# Supplementary Note: Mutational Variants of a 63-Residue Minibinder Against a Bifunctional Nuclease Family Protein

W41, the target's only tryptophan, lies on a strand of the binding site beside the nonpolar residues F28, I37 and P39. Acidic residues D15 and E19 lie nearby, and a loop running through V137, P139 and E140 borders the site. The target is a bifunctional nuclease family protein, possibly represented here by a single domain. All structures and effects below were computed with a prediction model; none has been tested by experiment.

Target sequence: MLSQPPVLVEVELLDVAIEETTEAFVMFLKEVNGNRILPIWIGQNEGQSIKIALENFKVPRPLTHDLIKSIFLAFNAKVEKVVINGLKNSTYHARLILRQGKRLISIDARPSDAVAIAVRIGAPIFVVKEIMESSGVEPEKNQ

Starting minibinder: MEIRIREEGNSFIATVTLPDDGVEFTYTLSRVVTTREELLARVIVVAKVREEQRRRREEEEEQ

Folding the sequences together gives this model.
């Protein structure tokens, strides 16, 4: 008997913060139909790329994530969704789910890279339910 | 925890002081896409995660 597919929670990227003390970036993924927020600490380069895309900031040359988007288009590959599907040793894992014709392709990615691509393409982002339950945070009740 | 927020140009600058050891974290968020209310919620979220991470490290060190 095959295992059941995981239950996915749709999230949206709210923004990216700079944690000045550590020089890390933090991206905030909020449940579309709920109040939990999943904060993920990410690298400076990926964080800046997400911030540029989120704020629609013009750059003179394509960034790495712009190039990846162009490569997918050139190969007729559509990013159908991003799934944050693992947490191991305090490190989050993600999958880019692509469709190329009839083929469904799953690519391992850092959540930062996957989200940077999703924001540029307009692809939906999901988190496995168990991860949102264990690591998602509600701000304060009755805000 | 204590949270102090100031505005600087197109940014919010939030400083969080954790209650247990008084460690401070400073966050810069955009004022373009974030309201002050939204900022506060996000700062609370990161503070809670930082507290939990510290607690887990202390438990691992005791093993």
């Amino acid at each position: 008997m095959l295992s059941q597919p995981p239950v996915l929670v749709e999230v949206e990227l709210l923004d990216v913060a700079i944690e000045e003390t550590t020089e890390a970036f933090v991206m905030f993924l909020k449940e579309v139909n709920g109040n939990r927020i999943l904060p993920i600490w990410i690298g400076q380069n990926e964080g800046q790329s997400i911030k540029i895309a989120l704020e629609n900031f013009k750059v003179p040359r394509p960034l790495t994530h712009d190039l990846i988007k162009s490569i997918f288009l050139a190969f007729n590959a559509k990013v159908e969704k991003v799934v944050i599907n693992g947490l191991k040793n305090s490190t989050y894992h993600a999958r880019l789910i692509l469709r190329q014709g009839k083929r469904l392709i799953s690519i391992d990615a850092r959540p930062s890279d996957a989200v940077a691509i999703a924001v540029r393409i307009g692809a939906p982002i999901f988190v496995v339910k168990e991860i949102m339950e264990s690591s998602g945070v509600e701000p304060e009740k009755n805000q | 925890m204590e949270i102090r927020i100031r505005e600087e140009g197109n940014s919010f600058i939030a400083t969080v002081t954790l209650p247990d050891d008084g460690v401070e974290f400073t966050y810069t968020l955009s004022r373009v896409v974030t309201t002050r209310e939204e900022l506060l919620a996000r700062v609370i979220v990161v503070a809670k995660v930082r507290e939990e991470q510290r607690r887990r490290r202390e438990e691992e060190e005791e093993q």

The starting design had two contact surfaces. Its strand 3 (F25 to S30) paired with the target around I18 to T21, and its helix 1 lay over F28, P39, W41 and the 137–139 loop. Each variant below was built on the incumbent, the best design up to that point.

## 1. R42W, I44Y, R50W

This variant placed three aromatic residues on helix 1, and its predicted affinity was far lower. In the incumbent, R42 formed a salt bridge with target D15 and R50 one with target E19, while I44 only grazed E140. The model could not place the variant with confidence, so its new contacts cannot be read. Losing two positive charges opposite acidic residues probably contributed. The incumbent stayed.

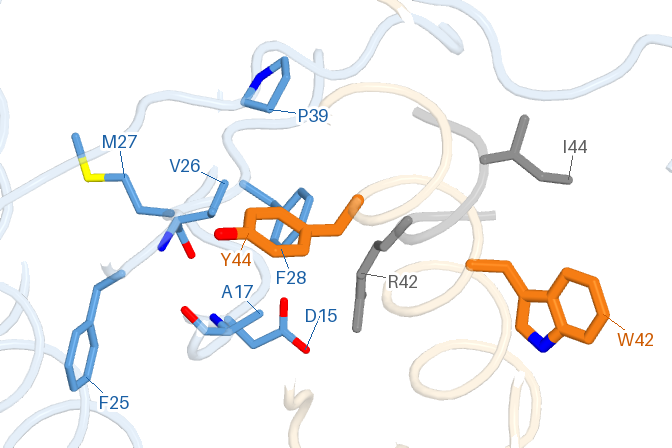
Binder mutations R42W and I44Y laid onto the earlier pose, near target D15, A17, F25, V26, M27, F28 and P39; old side chains are gray, new ones orange and target residues blue. The close-ups each come from a single predicted structure, whose polar contacts are dashed; some don't hold up in repeat predictions, and the text doesn't count them.

## 2. T26F, V45I, R50M

One mutation fell on strand 3 and two on helix 1; predicted binding was weaker. T26 had paired with target E20 and T21 through its backbone, but F26 made only glancing contacts. I45 lost V45's contact with V137. M50 lay against V26, F28 and W41 but, being uncharged, could not keep the salt bridge to E19. The binder also shifted, and Y27 lost its hydrogen bond to E19. The mutations cannot be ranked by blame, and none was kept.

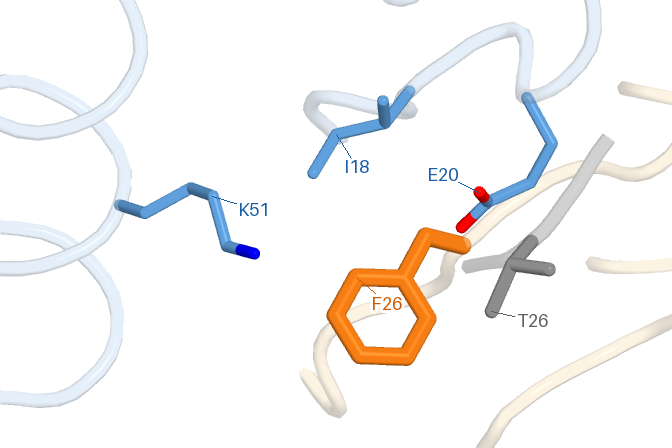
Binder mutation T26F, with the old binder laid onto the new pose, near target I18, E20 and K51.

## 3. V33A, A41L, V46I

These mutations changed the size of three nonpolar side chains, one in a loop and two on helix 1. Predicted affinity was far lower. A33 lost a slight contact with target D15, and neighboring T34 lost its hydrogen bond to the same residue. L41 still met P139, and I46 still met F28 and W41. The added bulk on the helix may have fitted poorly, though the contacts do not show it. The incumbent was unchanged.

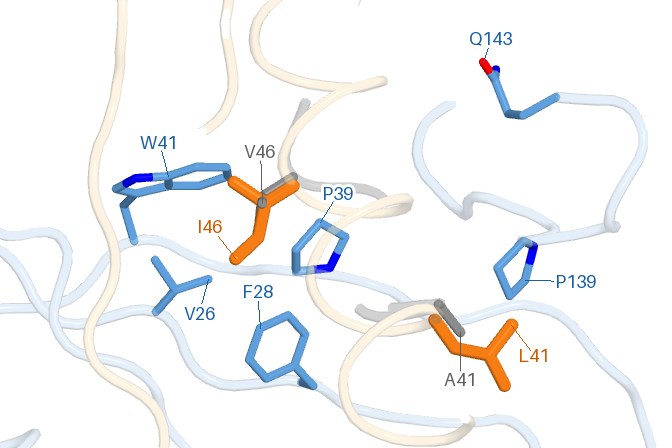
Binder mutations V46I and A41L near target V26, F28, P39, W41, P139 and Q143.

## 4. I44R

On helix 1, I44R left predicted affinity about the same. I44 had only brushed target E140, whereas R44 reached N142 instead. That exchange formed no salt bridge, which may be why the added charge brought no benefit. The mutation was not carried forward.

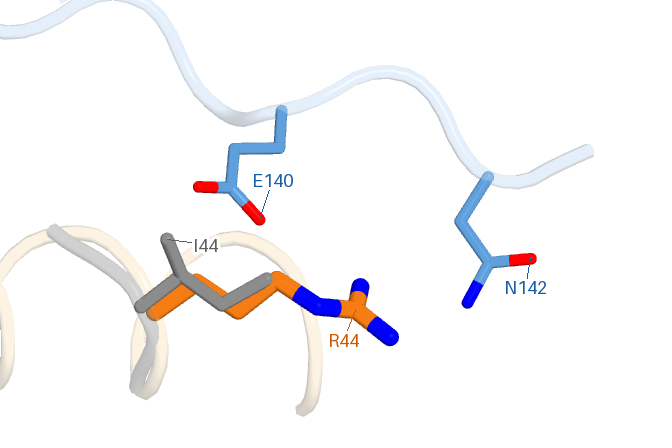
Binder mutation I44R near target E140 and N142.

## 5. F25M, V45F

With one mutation on strand 3 and one on helix 1, this variant had far weaker predicted binding. F25 had rested on target E19 and T21, and V45 had filled the space among I37, P39, V137 and P139. The model gave no trustworthy placement for the pair. Phenylalanine may be too large for the space valine filled, but the two effects cannot be separated. The incumbent stayed in place.

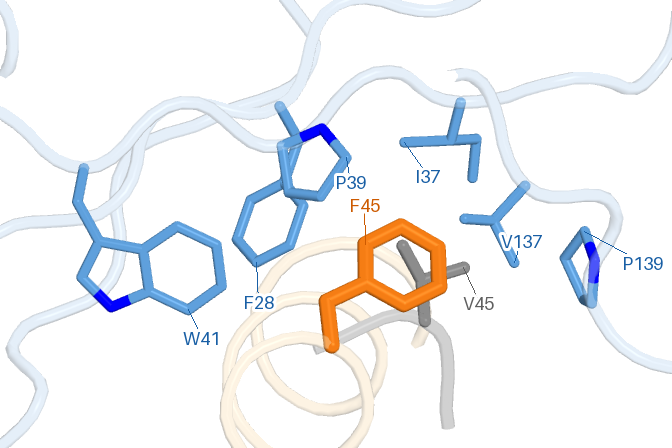
Binder mutation V45F laid onto the earlier pose, near target F28, I37, P39, W41, V137 and P139.

## 6. Y27W, R50L

Predicted affinity was far lower when these strand 3 and helix 1 mutations were combined. Both original residues engaged target E19, Y27 by a hydrogen bond and R50 by a salt bridge. W27 moved to A17, while L50 kept only the contact with W41. The pose shifted, and T26 and T34 each lost a hydrogen bond. Leucine has no charge to offer E19, a likely part of the loss. Neither mutation was retained.

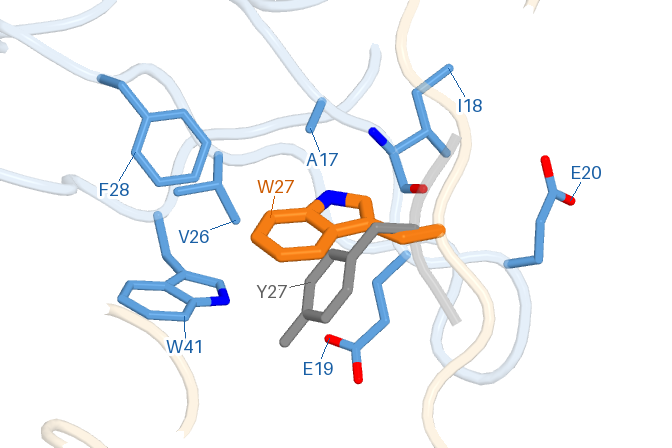
Binder mutation Y27W near target A17, I18, E19, E20, V26, F28 and W41.

## 7. E24Y

E24Y, at the start of strand 3, made predicted binding far weaker on its own. E24 had little to lose, with only a faint contact to target T21. Even so, the model no longer found a reliable placement. The lost contact is too small to explain the size of the drop, and the cause remains open. The incumbent was kept.

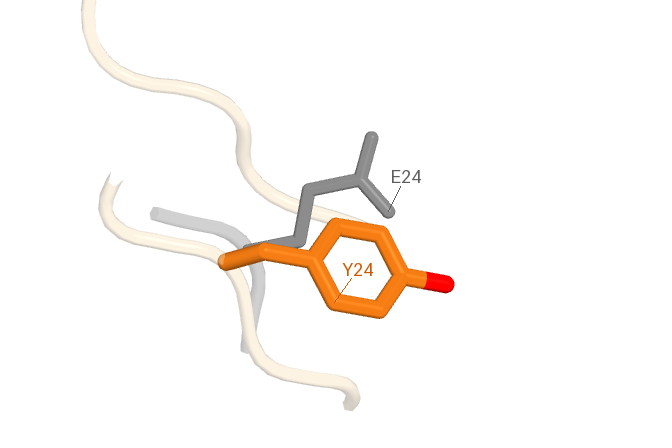
Binder mutation E24Y laid onto the earlier pose; no target residue is close enough to be drawn.

## 8. A41G

At helix 1 position 41, A41G left predicted affinity essentially level. A41 had rested against target P139, and G41 only grazed it. Removing so small a side chain gave up little surface, which may be why the change was tolerated. The incumbent retained alanine.

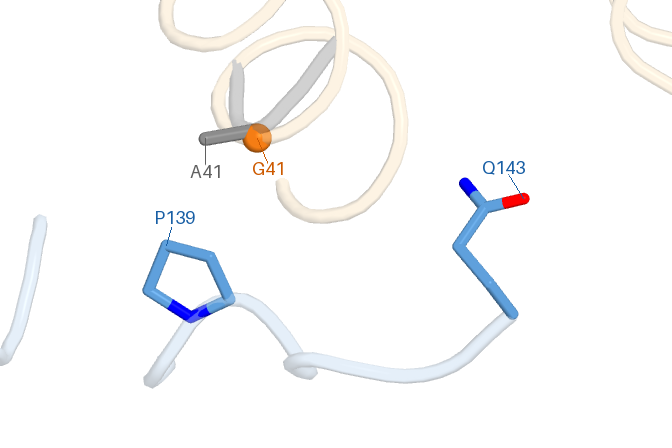
Binder mutation A41G near target P139 and Q143.

## 9. Y27R, T28Y, K48R

Two neighboring strand 3 residues and one on helix 1 were replaced, and predicted affinity was far lower. The binder took up a different pose in which R27 and Y28 had no steady contact with the target. This removed Y27's hydrogen bond to E19 and T28's pairing with I18. R48 left the 137–139 loop and formed a salt bridge with D15. That one new charge pair evidently did not make up for the lost strand contacts. The incumbent stood.

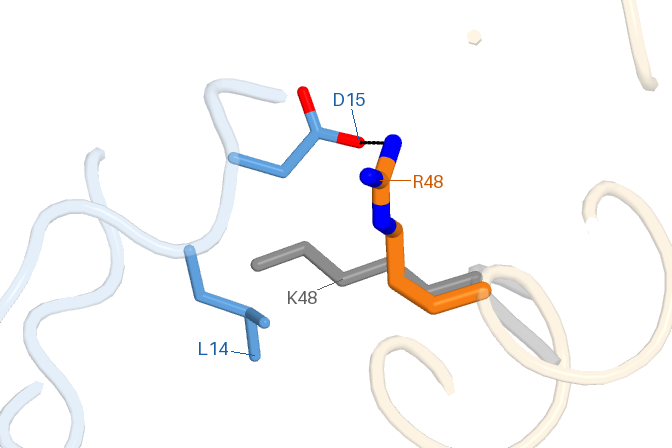
Binder mutation K48R, with the old binder laid onto the new pose, near target L14 and D15.

## 10. Y27D, T28Y, Q53D

This variant changed the same two strand residues and Q53, near the end of helix 1; predicted binding was far weaker. The pose again differed, and none of the three new residues held a steady contact. Q53 had none to begin with. An aspartate facing target E19 would be expected to repel it, which may have helped displace the strand. Nothing was carried forward.

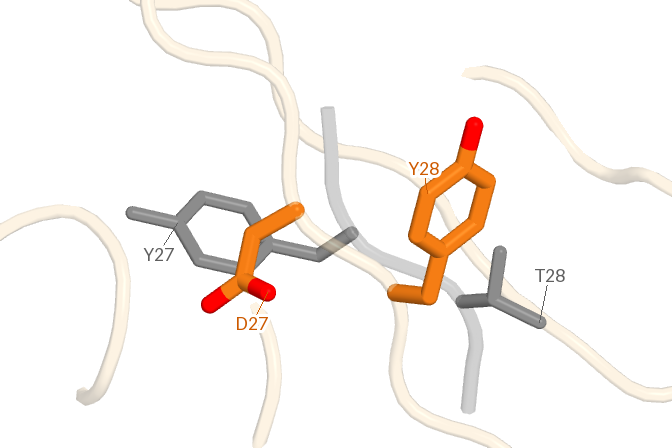
Binder mutations T28Y and Y27D, with the old binder laid onto the new pose; no target residue is close enough to be drawn.

## 11. E24Q, V46A

Here a strand 3 glutamate lost its charge and a helix 1 valine was trimmed, and predicted affinity was higher. Q24 grazed target T21 just as E24 had, and A46 still met F28 and W41. The contacts therefore do not explain the gain. A smaller side chain may sit more easily between two large aromatic residues, but the mutations were not tested apart. Both entered the new incumbent.

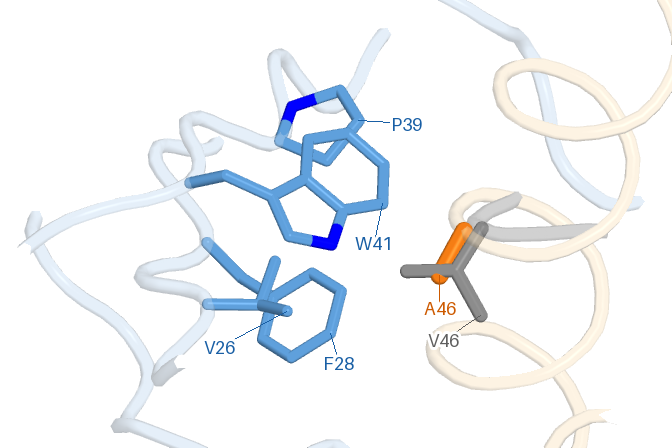
Binder mutation V46A near target V26, F28, P39 and W41.

## 12. K48R

Tested alone on helix 1, K48R produced no real change in predicted affinity. K48 rested on target V137, while the R48 side chain hydrogen-bonded to the backbone of E138, P139 and K141. Both residues are long and positively charged, which may explain why they were interchangeable. Lysine remained in the incumbent.

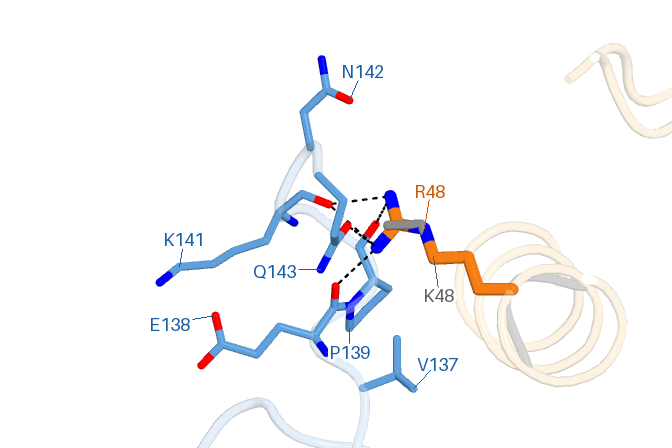
Binder mutation K48R near target V137, E138, P139, K141, N142 and Q143.

## 13. Q53R

Q53R, near the end of helix 1, made predicted affinity far lower by itself. Q53 had no steady contact, whereas R53 lay against target W41. A gained contact thus accompanied a large loss, and the listed contacts offer no explanation. The incumbent kept glutamine.

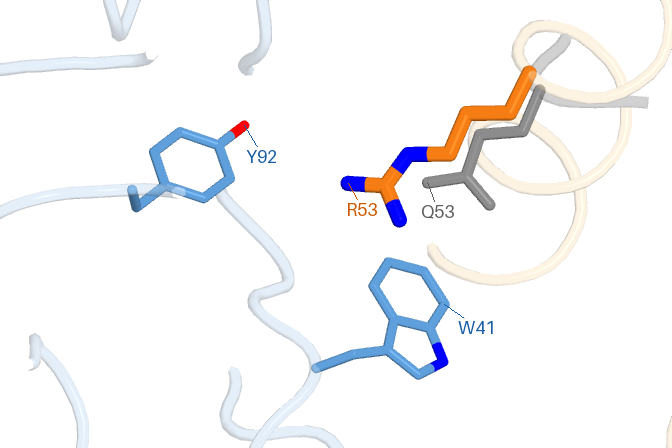
Binder mutation Q53R near target W41 and Y92.

## 14. R42Y, A46I

These two helix 1 mutations together gave far weaker predicted binding. Y42 kept R42's contacts with target L14 and F28 and added I37, but lost the salt bridge to D15. I46 met the same F28 and W41 as A46. Elsewhere, T26 lost its backbone hydrogen bond to T21, and V49 lost P39. Two larger side chains on one helix may have crowded the interface. The incumbent was retained.

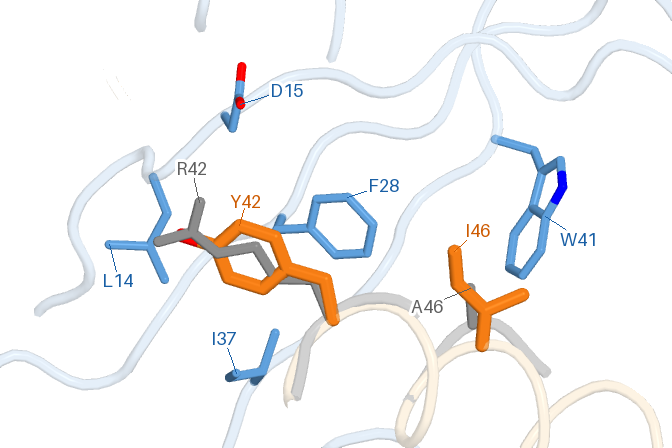
Binder mutations R42Y and A46I near target L14, D15, F28, I37 and W41.

## 15. A46I, R50E

With isoleucine at 46 and a reversed charge at 50, both on helix 1, predicted affinity was far lower. The pose changed, and neither new residue kept a steady contact. R50 had bridged to target E19, which a glutamate would be expected to repel. The share due to I46 is unknown. The incumbent did not change.

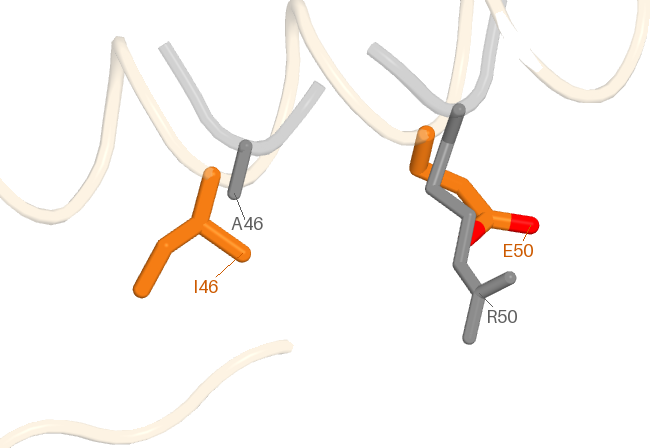
Binder mutations R50E and A46I, with the old binder laid onto the new pose; no target residue is close enough to be drawn.

## 16. R42L

This single helix 1 mutation gave higher predicted affinity. R42 had touched target L14 and F28 and bridged to D15; L42 gave up that bridge and rested on F28 and I37. In addition, V33 now met D15. A nonpolar side chain probably suits these nonpolar neighbors better than a charged one. L42 joined the incumbent.

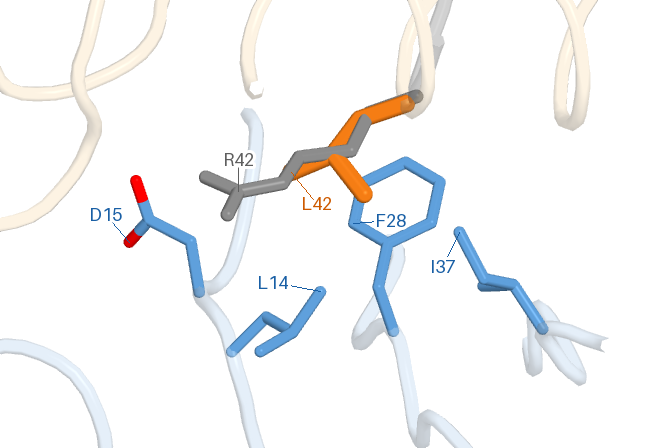
Binder mutation R42L near target L14, D15, F28 and I37.

## 17. R36Y, L39A, I44R

Three helix 1 mutations were combined, and predicted binding was stronger. Positions 36 and 39 had no steady target contact before or after. R44 formed a salt bridge with target E140, which I44 had only grazed. S30 gained a backbone hydrogen bond to D15, and V32 met E55, although T34 exchanged its hydrogen bond to D15 for simple packing. The new charge pair is a plausible contributor, but the three effects were not separated. All three were carried forward.

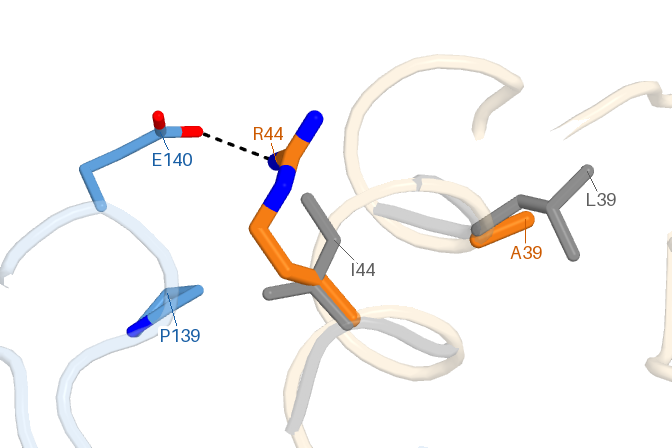
Binder mutations I44R and L39A near target P139 and E140.

## Final design and what this target wants

The last incumbent was the best design overall, with predicted affinity far higher than the start. It carries E24Q, R36Y, L39A, R42L, I44R and V46A.

Final minibinder: MEIRIREEGNSFIATVTLPDDGVQFTYTLSRVVTTYEEALALVRVAAKVREEQRRRREEEEEQ

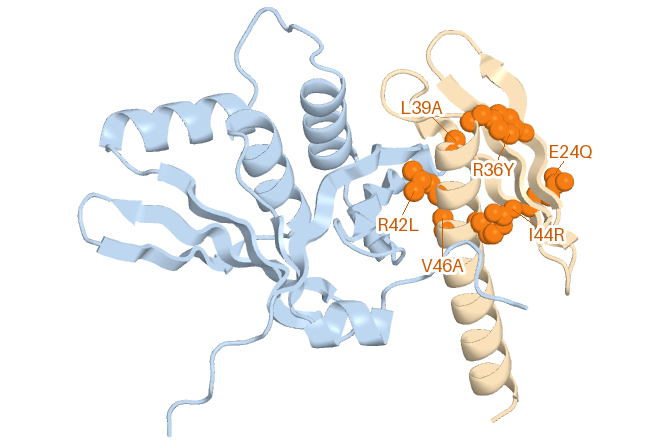
The whole final complex, with the target in pale blue, the binder in pale orange and the side chains that differ from the start as orange spheres.

The predictions favor a binder that pairs a strand with target residues 18 to 21 and lays a helix over F28, I37, P39 and W41. On the strand, Y27 and T28 are best left alone: every variant that replaced them fell, though always with companion mutations. T26 and F25 carry the same advice, with the same doubt. Position 24 accepted glutamine but not tyrosine.

On the helix, position 42 favors leucine, a result seen in isolation; tryptophan and tyrosine appeared only in losing combinations. Position 46 appears to want a small side chain, since alanine came with a gain and isoleucine with three losses, never alone. Valine is the safest choice at 45.

Charge should answer charge. R50 faces E19, and tryptophan, methionine, leucine and glutamate all accompanied losses there. Arginine at 44 can meet E140, but it was neutral alone and improved the prediction only in company. Position 48 accepted either lysine or arginine when tested alone, and position 41 tolerated glycine.

What to avoid is extra bulk on the helix face, acidic residues near E19, and arginine at 53. That last case also shows that an added contact does not guarantee a better prediction.